The most distinctive residue of this site is a tyrosine that sits in a target helix beside a glycine. Its ring can pack against greasy side chains, while its hydroxyl can form hydrogen bonds. The target is a four-helix bundle protein from a Flavobacteriales bacterium, and the sequence shown may be only one domain of it. The binder is an 87-residue minibinder. All structures and outcomes here are computed; nothing has been measured.

Target sequence: MATLRSFEELRCWQAGRRLRMFVQGLLARMPKEEAFLMVSQLKRASRSVTHNIAEGFGRENAQDNLRFCRVSRGSLMEVLDQLITCADEGLITPEELREGRDLFTETRALLEGYMEYLGKAKSDNQLREESATYGAVDLQGLLEAVTSNSSTYNPQHTPG

Starting binder sequence: SEEELKAINKRVEIIKAKVDELQDLIDFLESQPNPSPLTKAVIKAAKQAKAGGEMVIHLVDPEKHINMIEYLNRVLEIARLLKAKLQ

A model of the two together, with the target as the first chain:
């Protein structure tokens, strides 16, 4: 059974995780007293990006999944805004903001691509089943059937 | 690296083009009246290949599916040949 077994295989989740880890590194270096509220909010927003992708992946249909992806996208925008705020307040350097923006841009592109993919699907399960079986077809047998003068292909007698 | 990323993006663009051609062939084959079992099997294979290509384009690491272009080419060959026989 070759399916997408985990949200961990999704590139948008992987990029969101890299952004979350980048944020975690920044927060470890911030002065706690002066940045307490900022630290809490940025930590929450960065975690929400990946958590909502993962929860949407666990849903049965694409519309439910898309709803969680939209929440993830909102949290992603919040992360960028809070990184800009950190830079404005001198809590991170311009270089750190640029790195965060690059990670944000990659994550947004991948998340929006995933959302576009889900929007075209009538069912998330249908797409998973078709993509999981793309290598299981007897292509040599089909080629021989198409190139012969005979049309005796019988799809009901597939040997194991 | 930038060179590795450029190669991955080029691979994705090649896959996109092949998926687009597969869709055109699927549309043609589905337009046939009273399709034979062979035509139905080729449509199924083409749809499965298209779904695999879409997965690589949008969802997963292309490096885990390095043979995708070869696989798409094989399915395209079969579908093109069937179209030619039906015309």

The tyrosine is Y134, next to G135. Around it the target offers nonpolar side chains (V137, L139, L142, L143, A145, V146), further tyrosines (Y114, Y117, Y153) and a charged stretch that includes E9, R11 and R18. The starting binder has no pose that can be trusted, so its contacts cannot be described. Each step edits the best design so far, called the incumbent, and is compared with it.

Step 1: L38V and M68E

L38V, in the binder's helix 2, and M68E, in helix 3, are made together. The pair is a better predicted binder than the starting design and becomes the incumbent. No earlier contacts can be compared, but V38 now packs against the target's A145 and V146, a match of nonpolar side chains. E68 only grazes M1 and A2. The valine looks like the more useful partner, though nothing here separates the two edits.

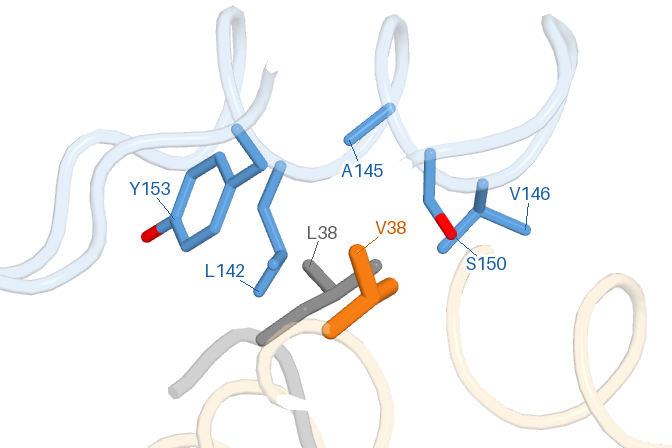
Close-up of L38V near the target's A145 and V146, with the old side chain in gray, the new one in orange and the target's residues in blue. Here and below, any dashes link polar atoms that lie close in one sampled model; the description keeps to bonds found in a majority of the models.

Step 2: R74A

R74A shortens a side chain in the binder's helix 3. It is predicted to bind about as well as the incumbent, which stays in place. R74 packs against the target's L139, probably through the nonpolar part of its long side chain; A74 keeps only a slight touch there. In this version of the design, that lost packing seems to cost little.

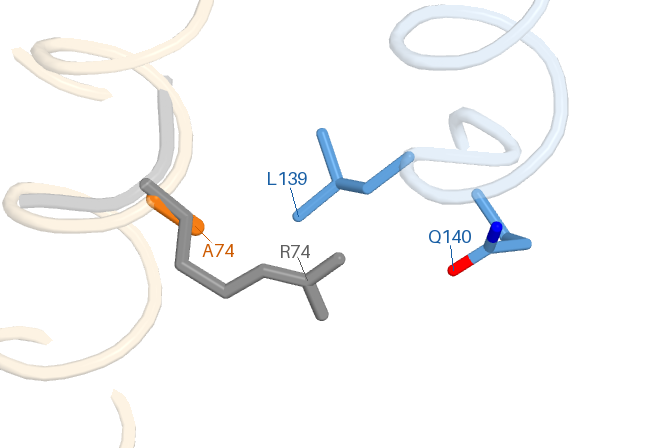
Close-up of R74A beside the target's L139 and Q140.

Step 3: P37V and M55F

This step pairs P37V with M55F, both in helix 2. Predicted binding is roughly level with the incumbent, so neither edit is carried forward. V37 makes a faint contact with the target's Y153, where P37 has no steady one. M55 lightly touches A2 and Y117, while F55 packs against L4. Elsewhere, L5 of the binder gains packing on R18, but V56 loses a backbone hydrogen bond to R11 and V60 loses its packing on L4. Gains and losses may simply offset each other.

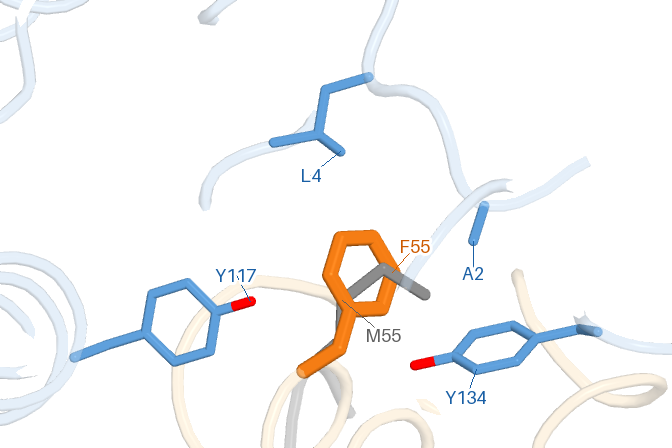
Close-up of M55F near the target's L4 and Y117.

Step 4: A49L

A49L puts a larger nonpolar side chain in the middle of helix 2. The result is a far better predicted binder, and L49 is carried forward. A49 has no steady target contact, whereas L49 packs against Y134, V137 and L139. The likely benefit is extra nonpolar surface against a largely nonpolar patch.

The binder also shifts on the target, so those contacts may not be the whole story. Its helix 1 now engages two target arginines: L5 packs on R18 instead of E106, N9 hydrogen-bonds to R11, and V12 packs on R11. In exchange, V42 loses its packing on L142 and V56 its backbone hydrogen bond to R11.

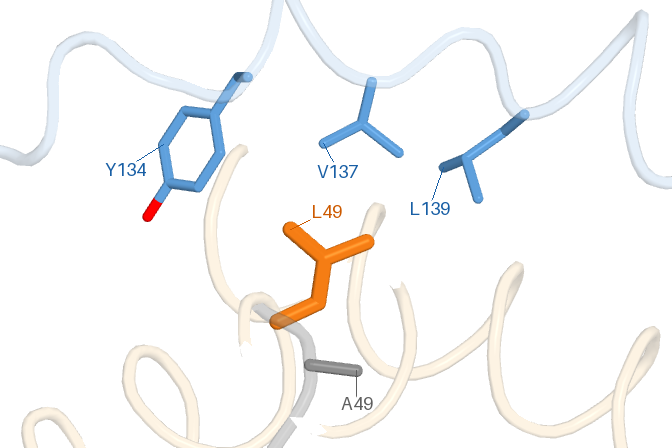
Close-up of A49L against the target's Y134, V137 and L139.

Step 5: L49Y and A51L

L49Y and A51L enlarge two nearby positions in helix 2. Together they make a poorer predicted binder, and the incumbent keeps L49 and A51. Y49 hydrogen-bonds to the backbone of the target's G135 and packs on G135, V137 and L139, but L49's packing on Y134 is gone. L51 lightly touches Y117 and D124, where A51 has no steady contact. E54 gains a salt bridge with K120, while M55 loses its packing on L127. The new polar contacts evidently do not make up for the change, but the blame cannot be assigned to either edit.

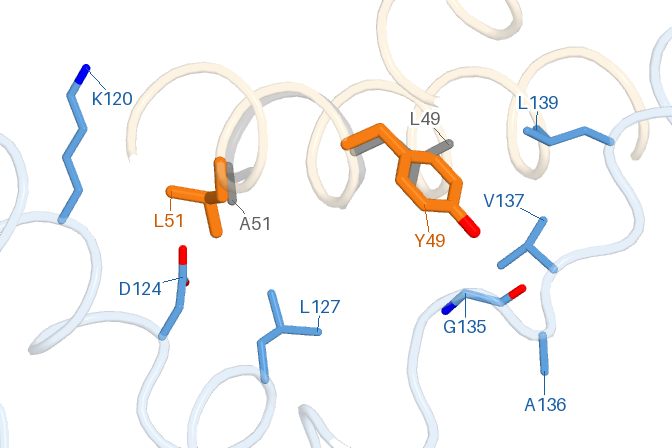
Close-up of L49Y and A51L, with G135, V137, L139 and D124 among the target residues drawn.

Step 6: L59D

L59D places a negative charge in the loop between the binder's helices 2 and 3. It is predicted to bind far worse, so L59 stays. In the incumbent, L59 packs against the target's E9. The variant has no trustworthy pose, and its own contacts are therefore unknown. A plausible reason is repulsion, since aspartate and E9 are both negatively charged.

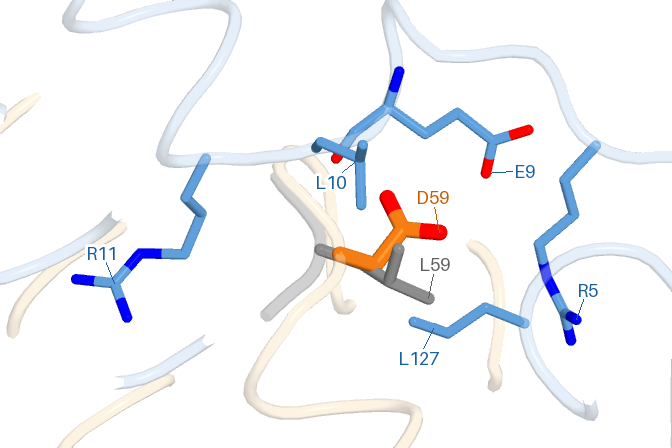
Close-up of L59D, laid onto the earlier design's pose, near the target's E9 and R11.

Step 7: E68M

E68M replaces a charged side chain in helix 3 with a nonpolar one, restoring the starting residue. This is a better predicted binder, and M68 joins the incumbent. E68 makes only slight contact with the target's R5 and Y134; M68 packs firmly on Y134. Methionine probably suits the tyrosine's ring better than a charged group does.

Nearby, A51 gains packing on E130, and M55 packs on Y117 and S131 while losing R5. L49 gives up its contact with L139. Since glutamate at 68 is now the weaker choice, the gain in step 1 is hard to credit to M68E.

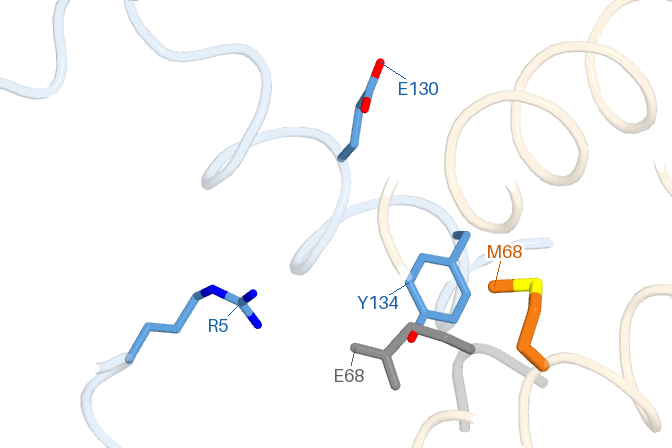
Close-up of E68M beside the target's Y134, with R5 and E130 also drawn.

Step 8: P37A

P37A trims a side chain near the start of helix 2. Predicted binding barely changes, and the incumbent keeps P37. The proline only brushes the target's S151, and the alanine brushes S151 and Y153. Two contacts farther along the helix disappear, Q48 with T133 and A51 with E130. Position 37 probably lies too lightly against the target for this edit to matter much.

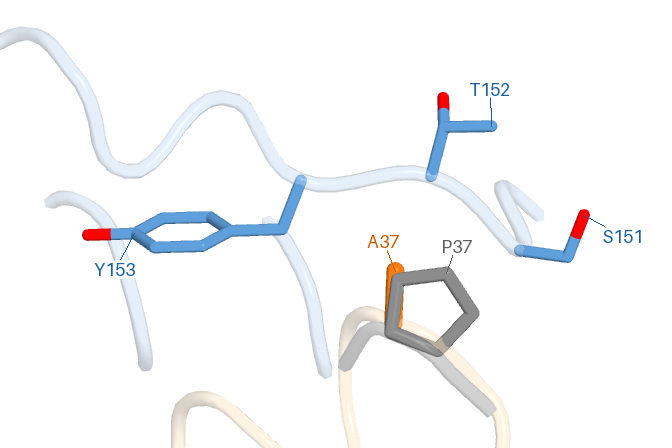
Close-up of P37A near the target's S151, T152 and Y153.

Step 9: K85Y

K85Y exchanges a charged side chain for an aromatic one near the end of helix 3. The variant is predicted to bind far worse, and K85 is retained. The lysine side chain hydrogen-bonds to the backbone of the target's V146 and S148 and also packs on V146. Y85 packs on N149 and S150 instead, without those hydrogen bonds.

The pose shifts, and helix 1 loses its contacts with R18 and R11. New contacts from V42 to L142, Q48 to T133 and A51 to S131 do not compensate. Losing the lysine's polar anchor is a likely part of the cost.

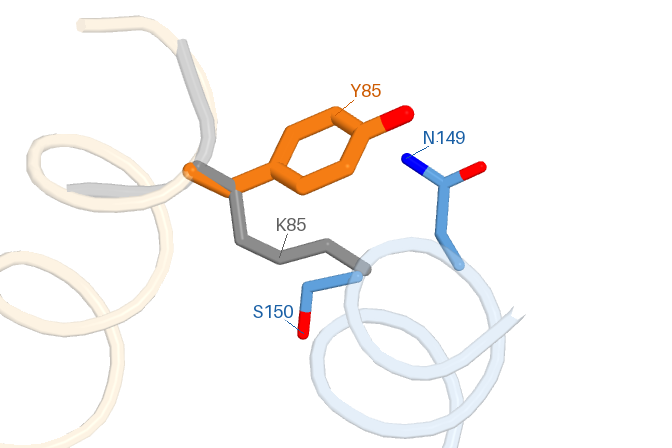
Close-up of K85Y near the target's N149 and S150, with the old binder laid onto the new pose.

Step 10: V42E and Y71I

V42E, in helix 2, is combined with Y71I, in helix 3. The double variant is a far poorer predicted binder and is not kept. V42 lightly touches the target's L142 and V146, and E42 retains only a light touch on L142. Y71 packs on Y134 and L139; I71 holds Y134 but loses L139.

The pose moves as well, removing contacts from V38 to V146, A51 to E130 and M55 to S131. A charge beside nonpolar L142 is an unfavorable match, but the loss at position 71 could matter too, and the pair leaves their shares unknown.

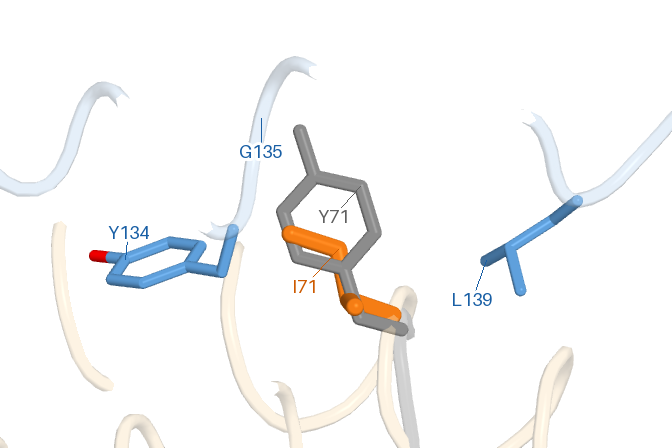
Close-up of Y71I near the target's Y134, G135 and L139.

Step 11: D61S

D61S removes a negative charge from the loop before helix 3. The variant and the incumbent are predicted to bind about equally well, and D61 remains. D61 lies near the target's E9, a pairing of like charges, while S61 has no steady target contact. Relief from that repulsion might be expected to help, but A51 loses E130 and M55 loses S131, which may cancel any benefit.

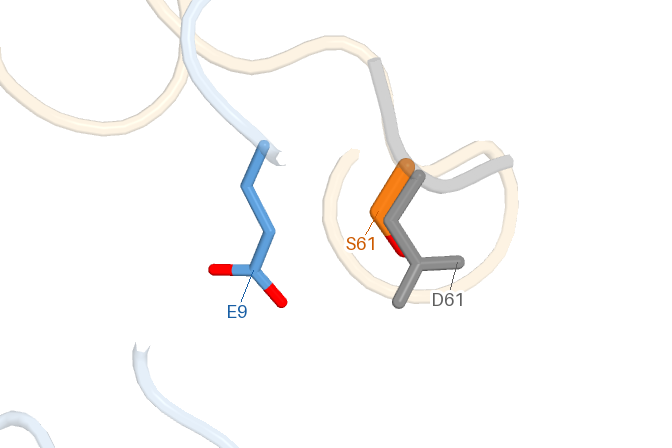
Close-up of D61S near the target's E9.

Step 12: P37S

P37S introduces a small polar side chain at the start of helix 2. There is no clear change in predicted binding, so P37 stays. S37 lightly touches S151, T152 and Y153 of the target, compared with S151 alone for proline. As with P37A, the contacts are slight, which fits the small effect.

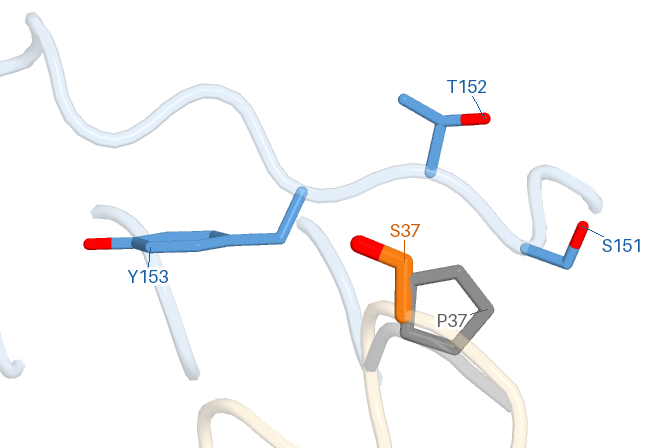
Close-up of P37S near the target's S151, T152 and Y153.

Step 13: R74S

R74S again shortens the helix 3 side chain facing L139. This time the variant is predicted to bind far worse, and the incumbent keeps R74. S74 only grazes L139, where R74 packs. Yet R74A showed the same local loss at little cost in an earlier incumbent, so that contact alone does not explain the result.

The wider change is the loss of helix 1's contacts: L5 with R18, and N9 and V12 with R11. V42 gains L142, Q48 gains a hydrogen bond to T133, and the H58 side chain gains one to the backbone of G113. The present design may simply depend more on R74 than the earlier one did.

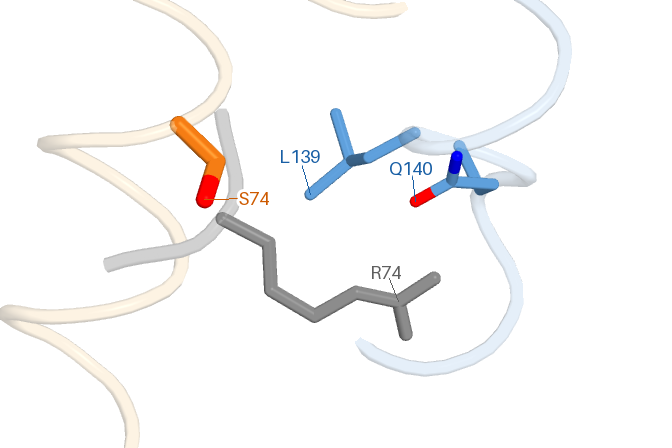
Close-up of R74S beside the target's L139 and Q140.

Step 14: M55L

M55L exchanges one nonpolar side chain for another in helix 2. It performs about as well as the incumbent in prediction, and M55 is retained. M55 packs on the target's Y117, L127 and S131, whereas L55 keeps only Y117. D61 is also no longer close to E9. Similar nonpolar character may explain why the swap is tolerated despite the fewer contacts.

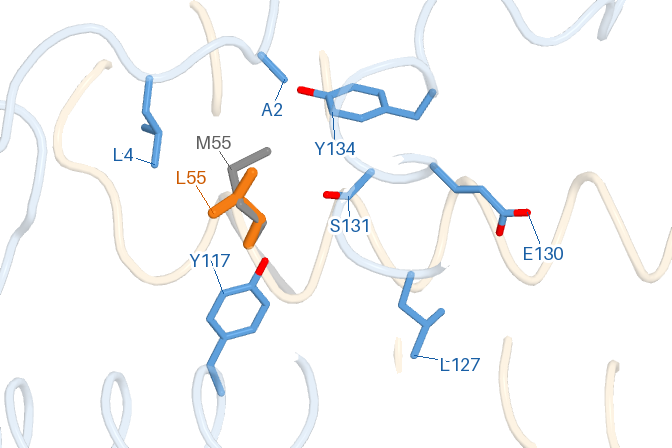
Close-up of M55L near the target's Y117, L127 and S131.

Step 15: L5D

L5D turns a nonpolar residue of helix 1 into a negatively charged one. Predicted binding is essentially unchanged, and the incumbent keeps L5. Leucine packs on the target's R18; aspartate forms a salt bridge with it. One favorable contact seems to replace another, as opposite charges attract.

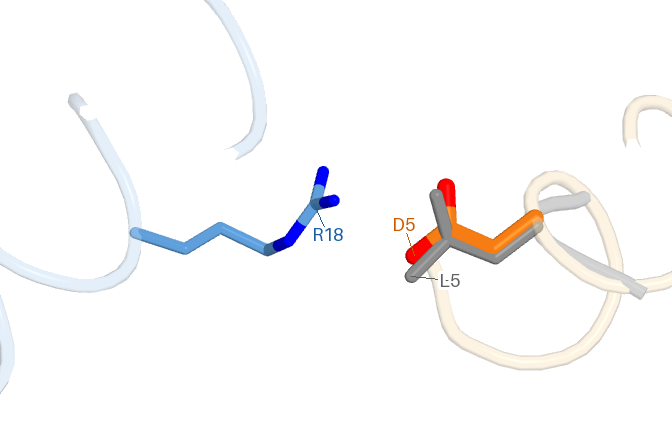
Close-up of L5D near the target's R18.

Step 16: I8Y and V38L

I8Y, in helix 1, accompanies V38L, in helix 2, which restores the starting residue at 38. The pair is a far poorer predicted binder, and neither edit is adopted. Y8 hydrogen-bonds to the target's R11 and packs on R11 and L110, where I8 barely reaches R11. L38 keeps A145 and V146 but trades S151 for Y153.

Meanwhile L5 loses R18, N9 loses its hydrogen bond to R11, and Q48 swaps packing on T133 for a hydrogen bond. The bulkier Y8 may disturb helix 1's existing contacts, but the separate effects of the two edits remain unknown.

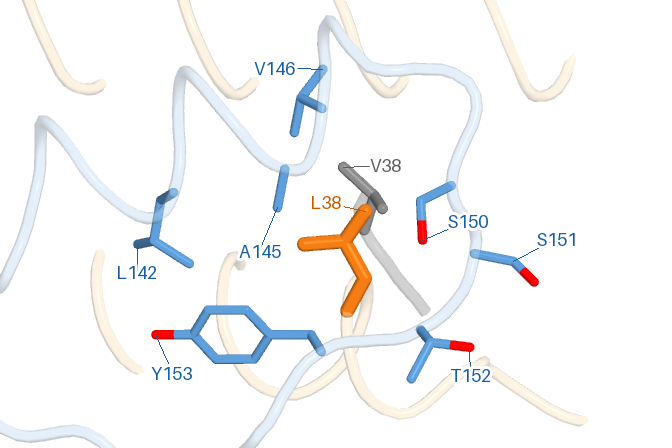
Close-up of V38L near the target's A145, V146, S151 and Y153.

Step 17: A45H

A45H places a larger, more polar side chain in helix 2. It is predicted to bind far worse, leaving A45 in the incumbent. A45 lightly touches the target's V137 and L142, while H45 packs on both. V42 also gains L142, and L49 gains L139 but loses V137; Q48 loses its packing on T133. Contacts alone do not explain so large a drop. Histidine's polarity and bulk may suit this nonpolar spot poorly.

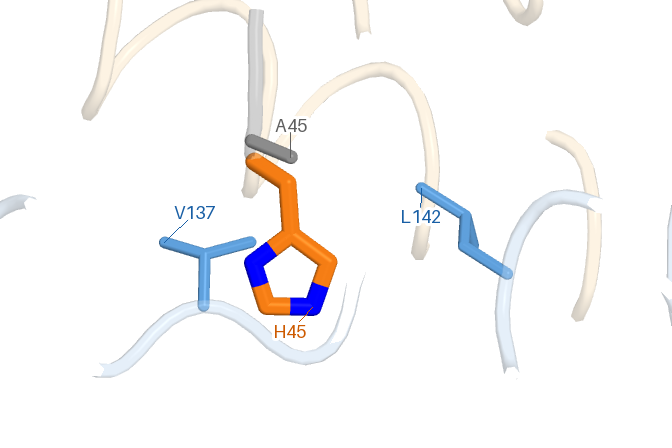
Close-up of A45H against the target's V137 and L142.

The final design

The incumbent after step 7 is the overall best. It differs from the starting design by L38V and A49L, and is a far better predicted binder with a confident modelled interface.

Final binder sequence: SEEELKAINKRVEIIKAKVDELQDLIDFLESQPNPSPVTKAVIKAAKQLKAGGEMVIHLVDPEKHINMIEYLNRVLEIARLLKAKLQ

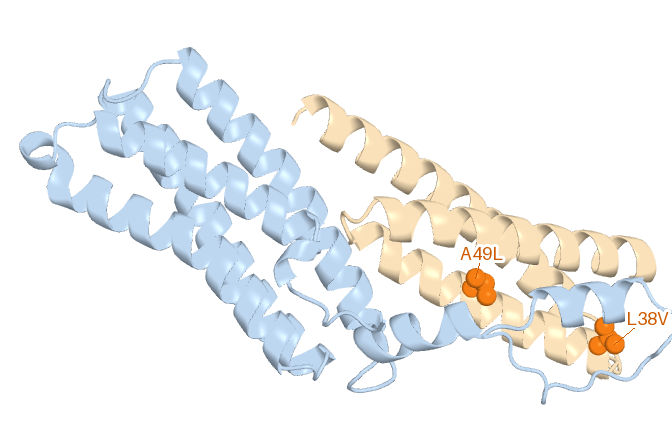
The whole final complex, with the target in pale blue, the binder in pale orange and the side chains that differ from the start as orange spheres.

What this target wants from a binder

The predictions favor a nonpolar core flanked by a few well-placed polar contacts. Position 49 carries the clearest lesson: leucine, packed on Y134 and V137, is strongly favored over alanine. Tyrosine there fared worse, but only alongside A51L. At 68, methionine on Y134 is favored over glutamate. Around them, Y71, V75 and I78 pack on L139, and I78 also reaches L142 and L143. Valine at 38 suits A145 and V146, though both tests of that position included a second edit.

The edges need more specific chemistry. K85 is favored for its hydrogen bonds to the backbone of V146 and S148. Near E9, the predictions favor leucine at 59 and K64, which forms a salt bridge; a new negative charge at 59 is best avoided. R11 is held by N9, V12 and the backbone of I57 and H58. R74 is worth keeping, since serine there is strongly disfavored, although alanine was tolerated in an earlier design.

Some positions are forgiving. Position 37 accepts proline, alanine or serine, 55 accepts methionine or leucine, 61 accepts aspartate or serine, and 5 accepts leucine or aspartate, the last because R18 can meet either.

The predictions also warn against histidine at 45, where small alanine is favored, and advise caution with a charge at 42, tested only together with Y71I. More contacts do not guarantee better predicted binding: what matters is matching nonpolar side chains to the Y134, L139 and V146 surface while keeping the contacts to E9, R11 and the backbone near V146 in place.